Redesigning an antibody Fv against Streptomyces SsgA

The starting design is an antibody Fv modeled against SsgA, a sporulation and cell division protein from Streptomyces. All structures and binding effects here are computed estimates, and none has been tested experimentally.

Target sequence: MPQHPVAPLPAPRVLTRPMAMELLTPDVAVRIDTTVGYDSRDPHALSIAFHLLGEDTVVWRVDREMILTGSLQPAGDGEVRLRPAPDGGLLLRLGRAGQRAVVRCEQEALGRFVRDTFVLVPQGTEERHIDWGPLLASLRR

Starting design: VH: EVQLVQSGAEVKKPGESLKISCKASGYSFTSFEIGWVRQMPGKGLEWMGIIAPGNSGTRYSPSFQGQVTISADKSISTAYLQWSSLKASDTAMYYCARITLYNLALGYWGQGTLVTVSS VL: DIQMTQSPSSLSASVGDRVTITCQASQDINDDLNWYQQKPGKAPKLLIYDALVLFTGVPSRFSGSGSGTDFTLTISSLQPEDIATYYCQQDDESYPSTFGQGTKVEIK

A model of the two together, with the target as the first chain:
């Protein structure tokens, strides 16, 4: 069975930032604390960890370019959708009907984090950070 | 309590201008979009458009683009629907409605403004 | 634009009957589908949003189902106060919103 040699990958780079957001219900907005993260080994996506009182932390993977697009106009489909908020923030709609969360955050704060990830892994260089070994192995079975 | 109170019924002639109002209370006016819905006599509901009062951004149904103007005055928490030149076919009930926080569903409705345009 | 087609245009049913109303979108709208009730001479009321979630104060005999292009509003046991016209609405944020043409429900 041939195996592809594992190419040397750049050293992983990780960025995290605490960020306050608002969980929206039909009637009220509730402040929640989040941690926004980026790991260069998953170069296309942010992680947004929601720290909920009395609950396990919930983590969502969100495409970093979608955040830039969603700051200007509605973006995404399925379980992750973004759009500009009426008050100039950013709205994230996460999940499916019956279990959907709507979260508002400051557009500038999240946008700055996204731009910082592009400093770490410039646009168009993402594939250099991806380990293709597991995928290639699965295709040979 | 969220309330949307619309201006009173109007009787107009073709070619006249009109601006009807929707005064909002019980919430932060700039935090929620307000939509306008037309219902012609005996007919169904038609989505006309929506405004984000915080930045005055608007979106219109293609059927109403260029036919009406949606605006807001955030100093008095009021949204407006305006015609520069009314037609007889503009005779209808007009509702304003505020979205929910969840999506663009219209959770809170004004009482409606009847506009009658006849010669 | 996304076109919304309701069926039937009208129906008559007896008190206690199970009533279903369908709504079909001209393209996939995921679960961005709302249902409204309008009684004669009154403003519409939101019944159901996100295809299946009951709005506050809506009786449990109302339910919604479906995703994608085909959606259903069900009244499990029709009551006299349910005489109204029912509308579906798509609110996919990428497109202008549209209503279905309505379904008039009457009691036999």
């Amino acid at each position: 069975m041939p195996q592809h040699p594992v190419a040397p990958l750049p050293a992983p780079r990780v960025l995290t930032r605490p960020m306050a957001m608002e969980l929206l219900t039909p009637d009220v907005a509730v402040r929640i604390d989040t941690t926004v993260g980026y790991d260069s080994r998953d170069p296309h996506a942010l992680s947004i960890a929601f720290h909920l009182l009395g609950e396990d932390t919930v983590v969502w993977r969100v495409d970093r370019e979608m955040i830039l697009t969603g700051s200007l106009q509605p973006a995404g489909d399925g379980e992750v959708r973004l759009r500009p908020a009426p008050d100039g923030g950013l709205l994230l709609r996460l999940g499916r009907a019956g279990q959907r969360a709507v979260v508002r955050c400051e557009q500038e704060a999240l946008g700055r984090f996204v731009r910082d990830t592009f400093v770490l892994v410039p646009q168009g260089t993402e594939e250099r950070h991806i380990d293709w070994g597991p995928l290639l192995a699965s295709l040979r079975r | 309590e969220v309330q949307l109170v619309q201006s009173g019924a109007e009787v107009k002639k073709p070619g006249e201008s009109l601006k009807i109002s929707c005064k909002a209370s019980g919430y932060s006016f700039t935090s929620f979009e307000i939509g306008w819905v037309r219902q012609m006599p005996g007919k169904g509901l038609e989505w006309m458009g929506i405004i984000a009062p915080g930045n005055s951004g608007t979106r219109y149904s293609p059927s109403f683009q260029g036919q009406v103007t949606i605006s807001a005055d955030k100093s008095i928490s009021t949204a407006y629907l305006q015609w520069s030149s009314l037609k007889a076919s503009d005779t209808a009930m007009y509702y304003c409605a505020r979205i929910t926080l969840y999506n663009l569903a219209l959770g809170y409705w004004g009482q409606g403004t009847l506009v009658t345009v006849s010669s | 634009d996304i076109q919304m087609t309701q069926s039937p245009s009208s129906l008559s049913a007896s008190v206690g009957d199970r009533v279903t109303i369908t709504c079909q979108a001209s393209q996939d709208i995921n679960d961005d589908l709302n249902w409204y009730q309008q009684k004669p001479g009154k403003a519409p009321k939101l019944l159901i949003y996100d295809a299946l979630v009951l709005f506050t104060g809506v009786p449990s005999r109302f339910s919604g189902s479906g995703s994608g292009t085909d959606f259903t509003l069900t009244i499990s046991s029709l009551q006299p106060e349910d005489i109204a016209t029912y509308y579906c609405q798509q609110d996919d944020e990428s497109y202008p919103s549209t209503f279905g043409q309505g379904t008039k429900v009457e009691i036999k």

Binder residues carry HC or LC for heavy or light chain and are numbered sequentially along each chain. Residues without a prefix belong to the target.

CDR-H3 lies along the target's L24 to D27 stretch, while HC E33 and HC A52 rest on P86. HC E33 also pairs with R83. The acidic LC D31, LC D32, LC D50 and LC E93 form salt bridges across an arginine cluster made of R81, R83, R93 and R100. This is the first working design, the best so far, on which each variant is built and against which it is judged.

Consider first HC S28T, HC Y102L, LC L52A and LC S94L. HC Y102 rests on P26 and hydrogen bonds to R93 through its backbone, LC L52 lies against A97, LC S94 grazes P74, and HC S28 has no lasting contact. Predicted affinity falls sharply, and the model finds no reliable placement. Smaller side chains over P26 and A97 may weaken packing, but no single mutation can be blamed.

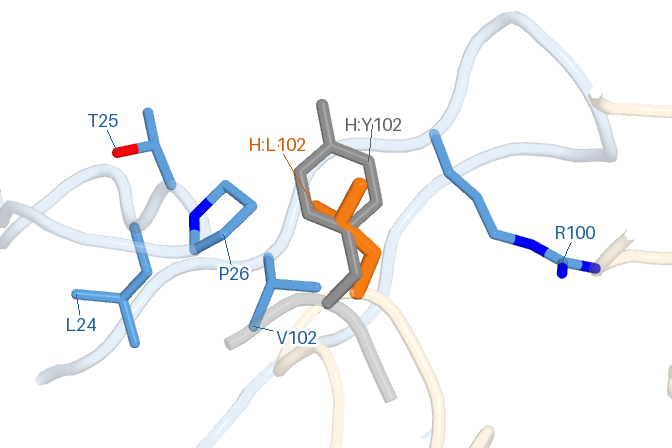
HC Y102L near P26 and V102, with the old side chain in gray, the new one in orange and target residues in blue. Only one of the repeated predictions is pictured each time, with dashes for its possible hydrogen bonds; a bond that most other predictions lack is treated as absent in the text.

The next variant pairs LC N30K with LC V53L. LC N30 brushes D77, G78 and R81, and LC V53 brushes G98. This binder is expected to engage the target far less tightly, and its pose is uncertain. Lysine may be repelled by R81, though the larger leucine could also contribute.

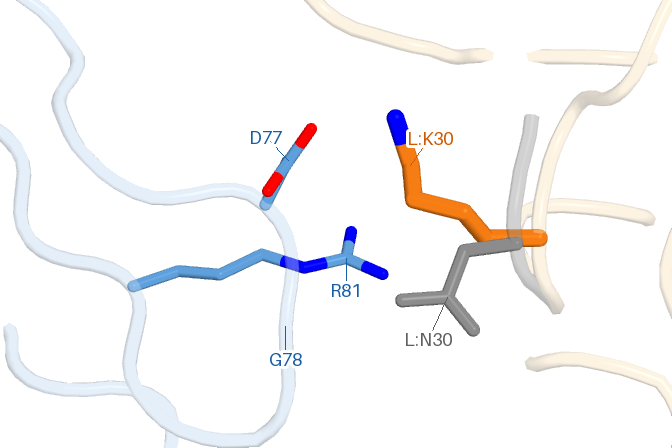
LC N30K beside D77, G78 and R81.

HC L101P replaces a leucine lying on L24 and T25, while LC E93L removes salt bridges to R83 and R93. Together they probably make little difference to predicted binding, and neither is kept. The pose shifts, putting proline against L24 and L91 and the new leucine against R83. LC D31 loses R81, but HC S31 and HC N55 gain hydrogen bonds to R104 and the P86 backbone, respectively, which may offset the losses.

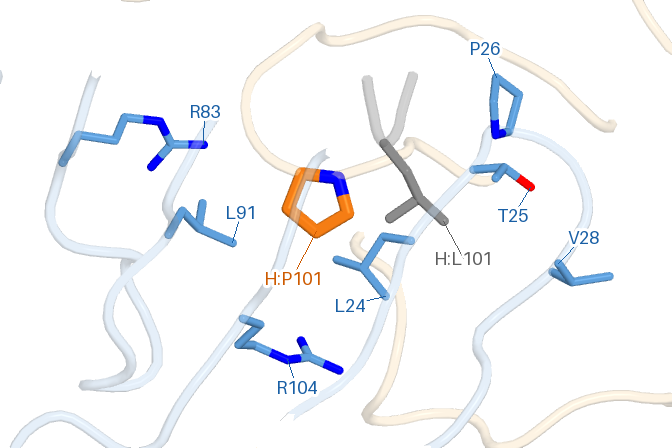
HC L101P with L24, T25 and L91.

LC V53Y alone enlarges the CDR-L2 valine that skims G98. Per the model, it probably lowers affinity greatly, and no dependable pose emerges. The ring may not fit so close to the target's loop, although there are no contacts to confirm this.

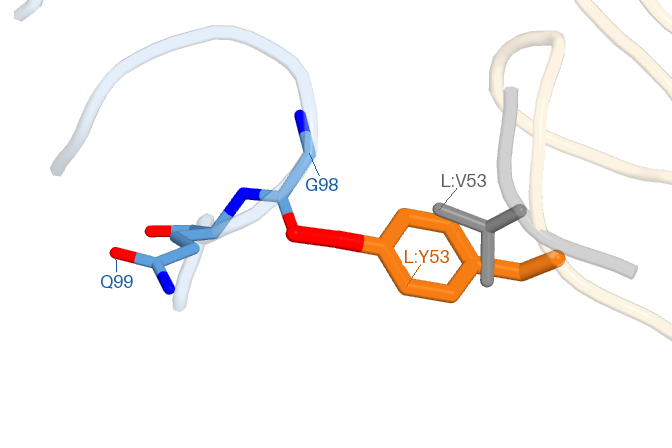
LC V53Y next to G98 and Q99.

HC N103Y and LC D31K come next. HC N103 only grazes R93, whereas LC D31 pairs with R81 and R100 and hydrogen bonds to the A97 backbone. The variant is predicted to underperform the working design by a wide margin, with no settled pose. Lysine facing arginines is a plausible cause, but the added tyrosine may matter too.

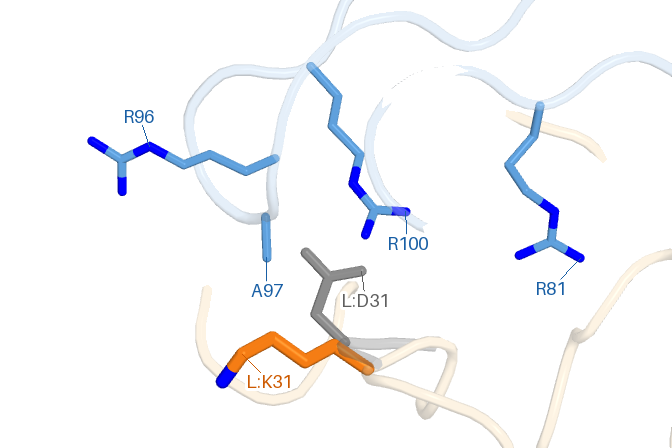
LC D31K among R81, A97 and R100.

Now consider LC D31G, which removes that same aspartate side chain, with LC L52Q, which replaces the leucine on A97. Predicted affinity rises, and both mutations enter the working design. Glycine makes only faint contact, while glutamine hydrogen bonds to the A97 backbone and lies on G98. R100 gains a salt bridge from LC D32 and a hydrogen bond from the LC N30 backbone. Neighbors thus seem able to take over the aspartate's duties.

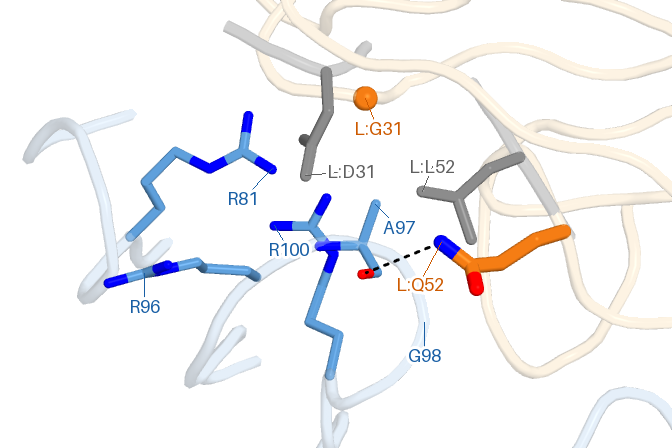
LC D31G and LC L52Q near A97, G98 and R100.

HC G54F and LC S94Y put aromatic rings at positions that currently make no lasting contact. The binder bearing them is expected to hold the target more tightly, so both are carried forward. Phenylalanine covers D87 and G88. Tyrosine lies against P74, A75 and R81 and hydrogen bonds to the backbone of A75 and G76. Either or both may help by covering loop surface at the edges of the interface.

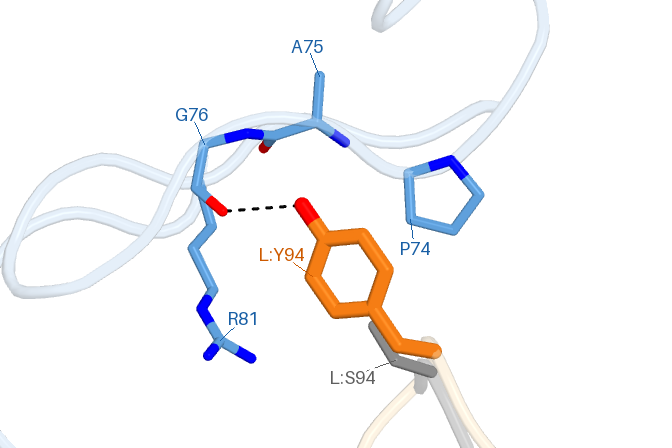
LC S94Y with P74, A75, G76 and R81.

HC Y108G removes a CDR-H3 tyrosine that hydrogen bonds to D27. It probably improves modeled binding, and is kept. Glycine has no stable contact itself, but HC R98 now forms a salt bridge with D27, and HC F32 packs against that aspartate. Some CDR-H3 packing on T25, P26 and A29 is lost. Removing the ring likely lets D27 reach a charged partner, so a contact in a model can be worth giving up.

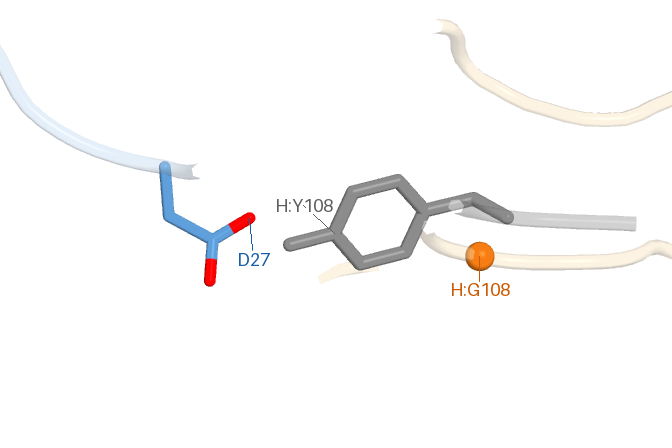
HC Y108G and the target's D27.

Another variant combines HC E33V, HC F54Q, HC Y102W and LC Y49W. HC E33 rests on P86, HC F54 on D87 and G88, and LC Y49 on P26. HC Y102 contacts P26 and V102 and hydrogen bonds to the R100 backbone. Per the model, affinity probably drops steeply. The pose shifts, and HC W102 moves to L82, R83 and L91 while retaining V102. LC W49 covers T25 and P26, but the valine and glutamine contribute little contact. The HC R98 bridge to D27 and the backbone hydrogen bond between HC L101 and P26 both disappear. The larger rings may have displaced CDR-H3, although no mutation is isolated.

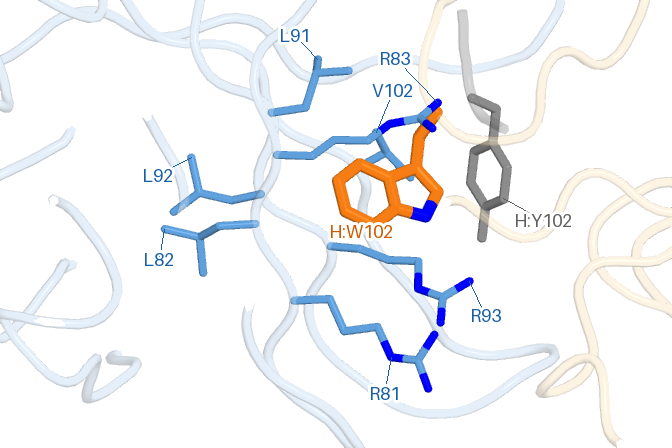
HC Y102W among L82, R83, L91 and V102.

HC T100R lengthens a CDR-H3 residue that sits against P26. It is predicted to underperform the working design. Arginine only brushes P26 and R83. LC T56 gains a hydrogen bond to D27, but HC R98 loses its salt bridge there and HC L101 loses its backbone bond to P26. A long, positive side chain seems to disturb the loop's close fit.

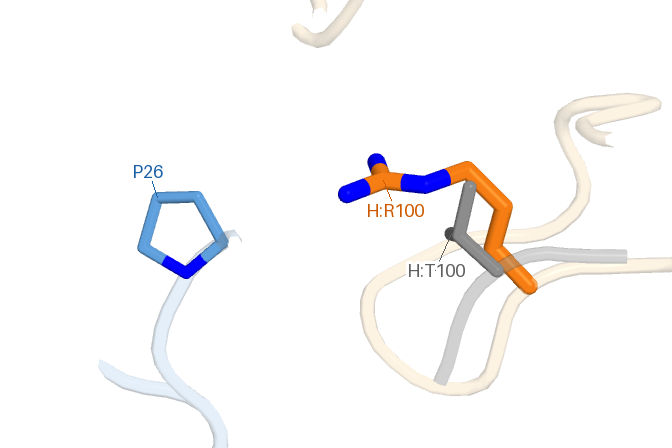
HC T100R beside P26.

Consider LC D32K with LC D92W. LC D32 pairs with R81, R93 and R100, and LC D92 with R81. Computed affinity is much lower, and the binder adopts a different pose. Lysine ends up near the like-charged R81, and tryptophan lies on Q73 and P74. Removing both acids while adding a positive charge probably undoes the match with the arginine cluster.

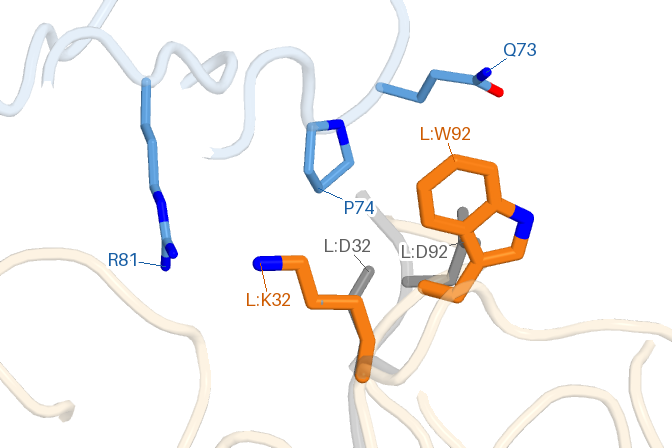
LC D32K and LC D92W near Q73, P74 and R81, with the old binder overlaid on the new pose.

HC Y102L returns by itself, replacing the tyrosine that touches P26 and V102 and bonds to the R100 backbone. This binder is expected to engage the target less tightly. Leucine contacts L24, T25, P26 and V102, but the hydrogen bond is gone. Tyrosine's combination of ring and hydroxyl appears to matter more than hydrophobic contact alone, which also fits the tryptophan variant.

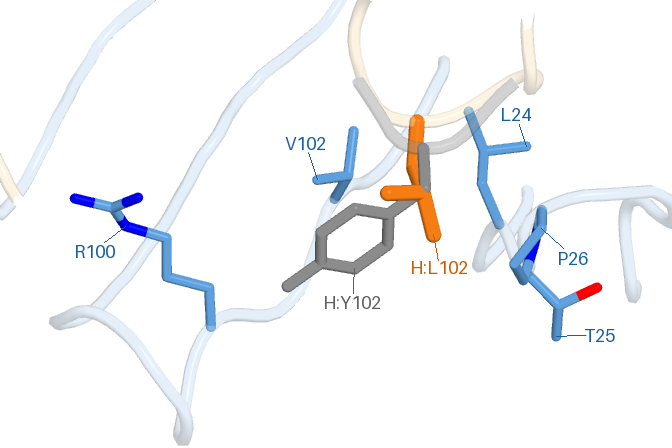
HC Y102L with L24, T25, P26, R100 and V102.

HC S31L, HC F32H, LC F55Y and LC E93D are tried together. HC S31 grazes P86 and D87, HC F32 lies on D27, LC F55 lies on P26, and LC E93 touches P74 and R83 while pairing with R93. The set probably improves predicted binding and joins the working design. Leucine packs against D87, and histidine just brushes P26. Tyrosine keeps P26 and adds a hydrogen bond to D27, while the shorter aspartate pairs with R81, R83 and R93. The added polar contacts may explain the gain, but the credit belongs to the set.

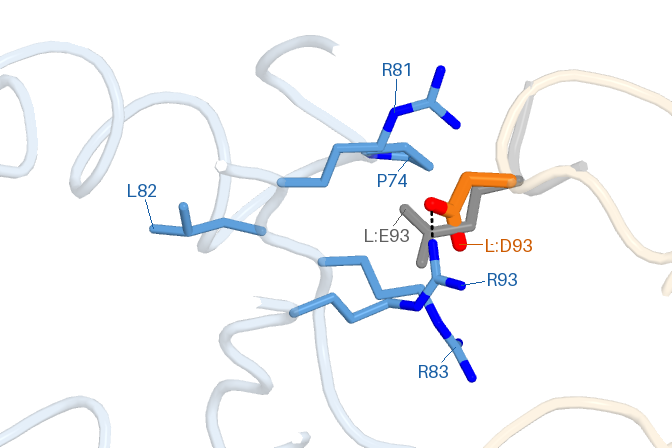
LC E93D with P74, R81, R83 and R93.

LC N30D, LC G31Y, LC D32T and LC Y49E change CDR-L1 and a framework position. LC N30 hydrogen bonds to G78 and R100, LC G31 skims A97 and R100, LC D32 pairs with R81, R93 and R100, and LC Y49 rests on P26. Per the model, affinity probably falls a long way, and no trustworthy pose remains. Losing the central aspartate, crowding the glycine's site or replacing the ring on P26 could each be responsible.

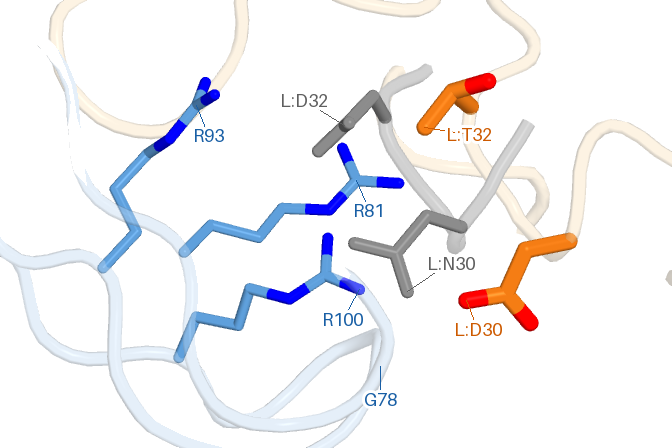
LC N30D and LC D32T near G78, R81, R93 and R100.

HC H32Y replaces the histidine that lightly touches P26. It is predicted to roughly match the working design and is not kept. Tyrosine hydrogen bonds to the D27 backbone, so here an added bond brings no evident benefit. The contacts do not show why.

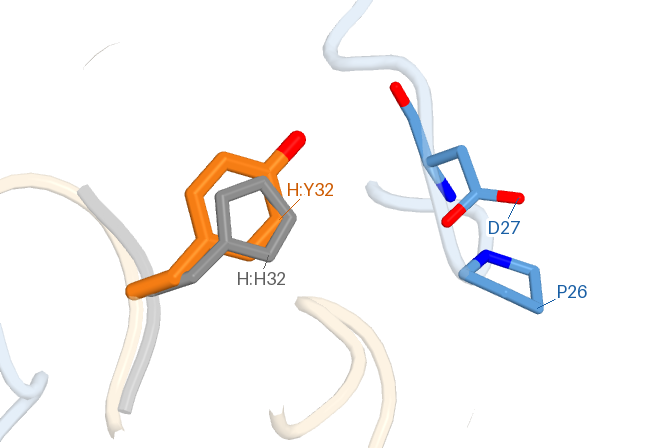
HC H32Y beside P26 and D27.

The best design overall carries HC S31L, HC F32H, HC G54F and HC Y108G, together with LC D31G, LC L52Q, LC F55Y, LC E93D and LC S94Y. It is predicted to bind far better than the starting design, and its interface is modeled with confidence.

Final design: VH: EVQLVQSGAEVKKPGESLKISCKASGYSFTLHEIGWVRQMPGKGLEWMGIIAPFNSGTRYSPSFQGQVTISADKSISTAYLQWSSLKASDTAMYYCARITLYNLALGGWGQGTLVTVSS VL: DIQMTQSPSSLSASVGDRVTITCQASQDINGDLNWYQQKPGKAPKLLIYDAQVLYTGVPSRFSGSGSGTDFTLTISSLQPEDIATYYCQQDDDYYPSTFGQGTKVEIK

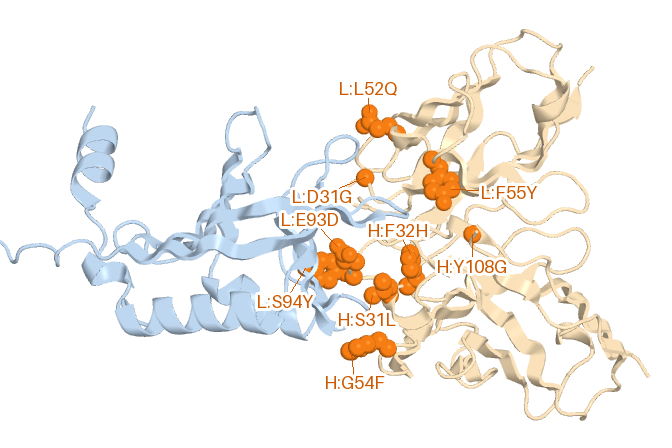
The final complex, with the target in pale blue, the binder in pale orange and side chains that differ from the start as orange spheres.

For this target, the predictions favor acids facing the arginine cluster, at LC D32, LC D50, LC D92 and LC D93. Placement seems to matter more than total charge, since LC G31 serves well alongside LC Q52. Around P26, they favor the compact HC T100, the backbone bond from HC L101, and tyrosines at HC Y102 and LC Y49. D27 is well served by HC R98 and LC Y55, with HC G108 apparently leaving room. At the edges, the favored design sets HC F54 and HC L31 against the D87 loop, LC Y94 against P74 to G76, and LC Q52 against G98.

The predictions argue against a bulky ring at LC V53, arginine at HC T100 and leucine at HC Y102. They also suggest avoiding lysine in CDR-L1, where it would face the arginines, although each such lysine was tried alongside another mutation.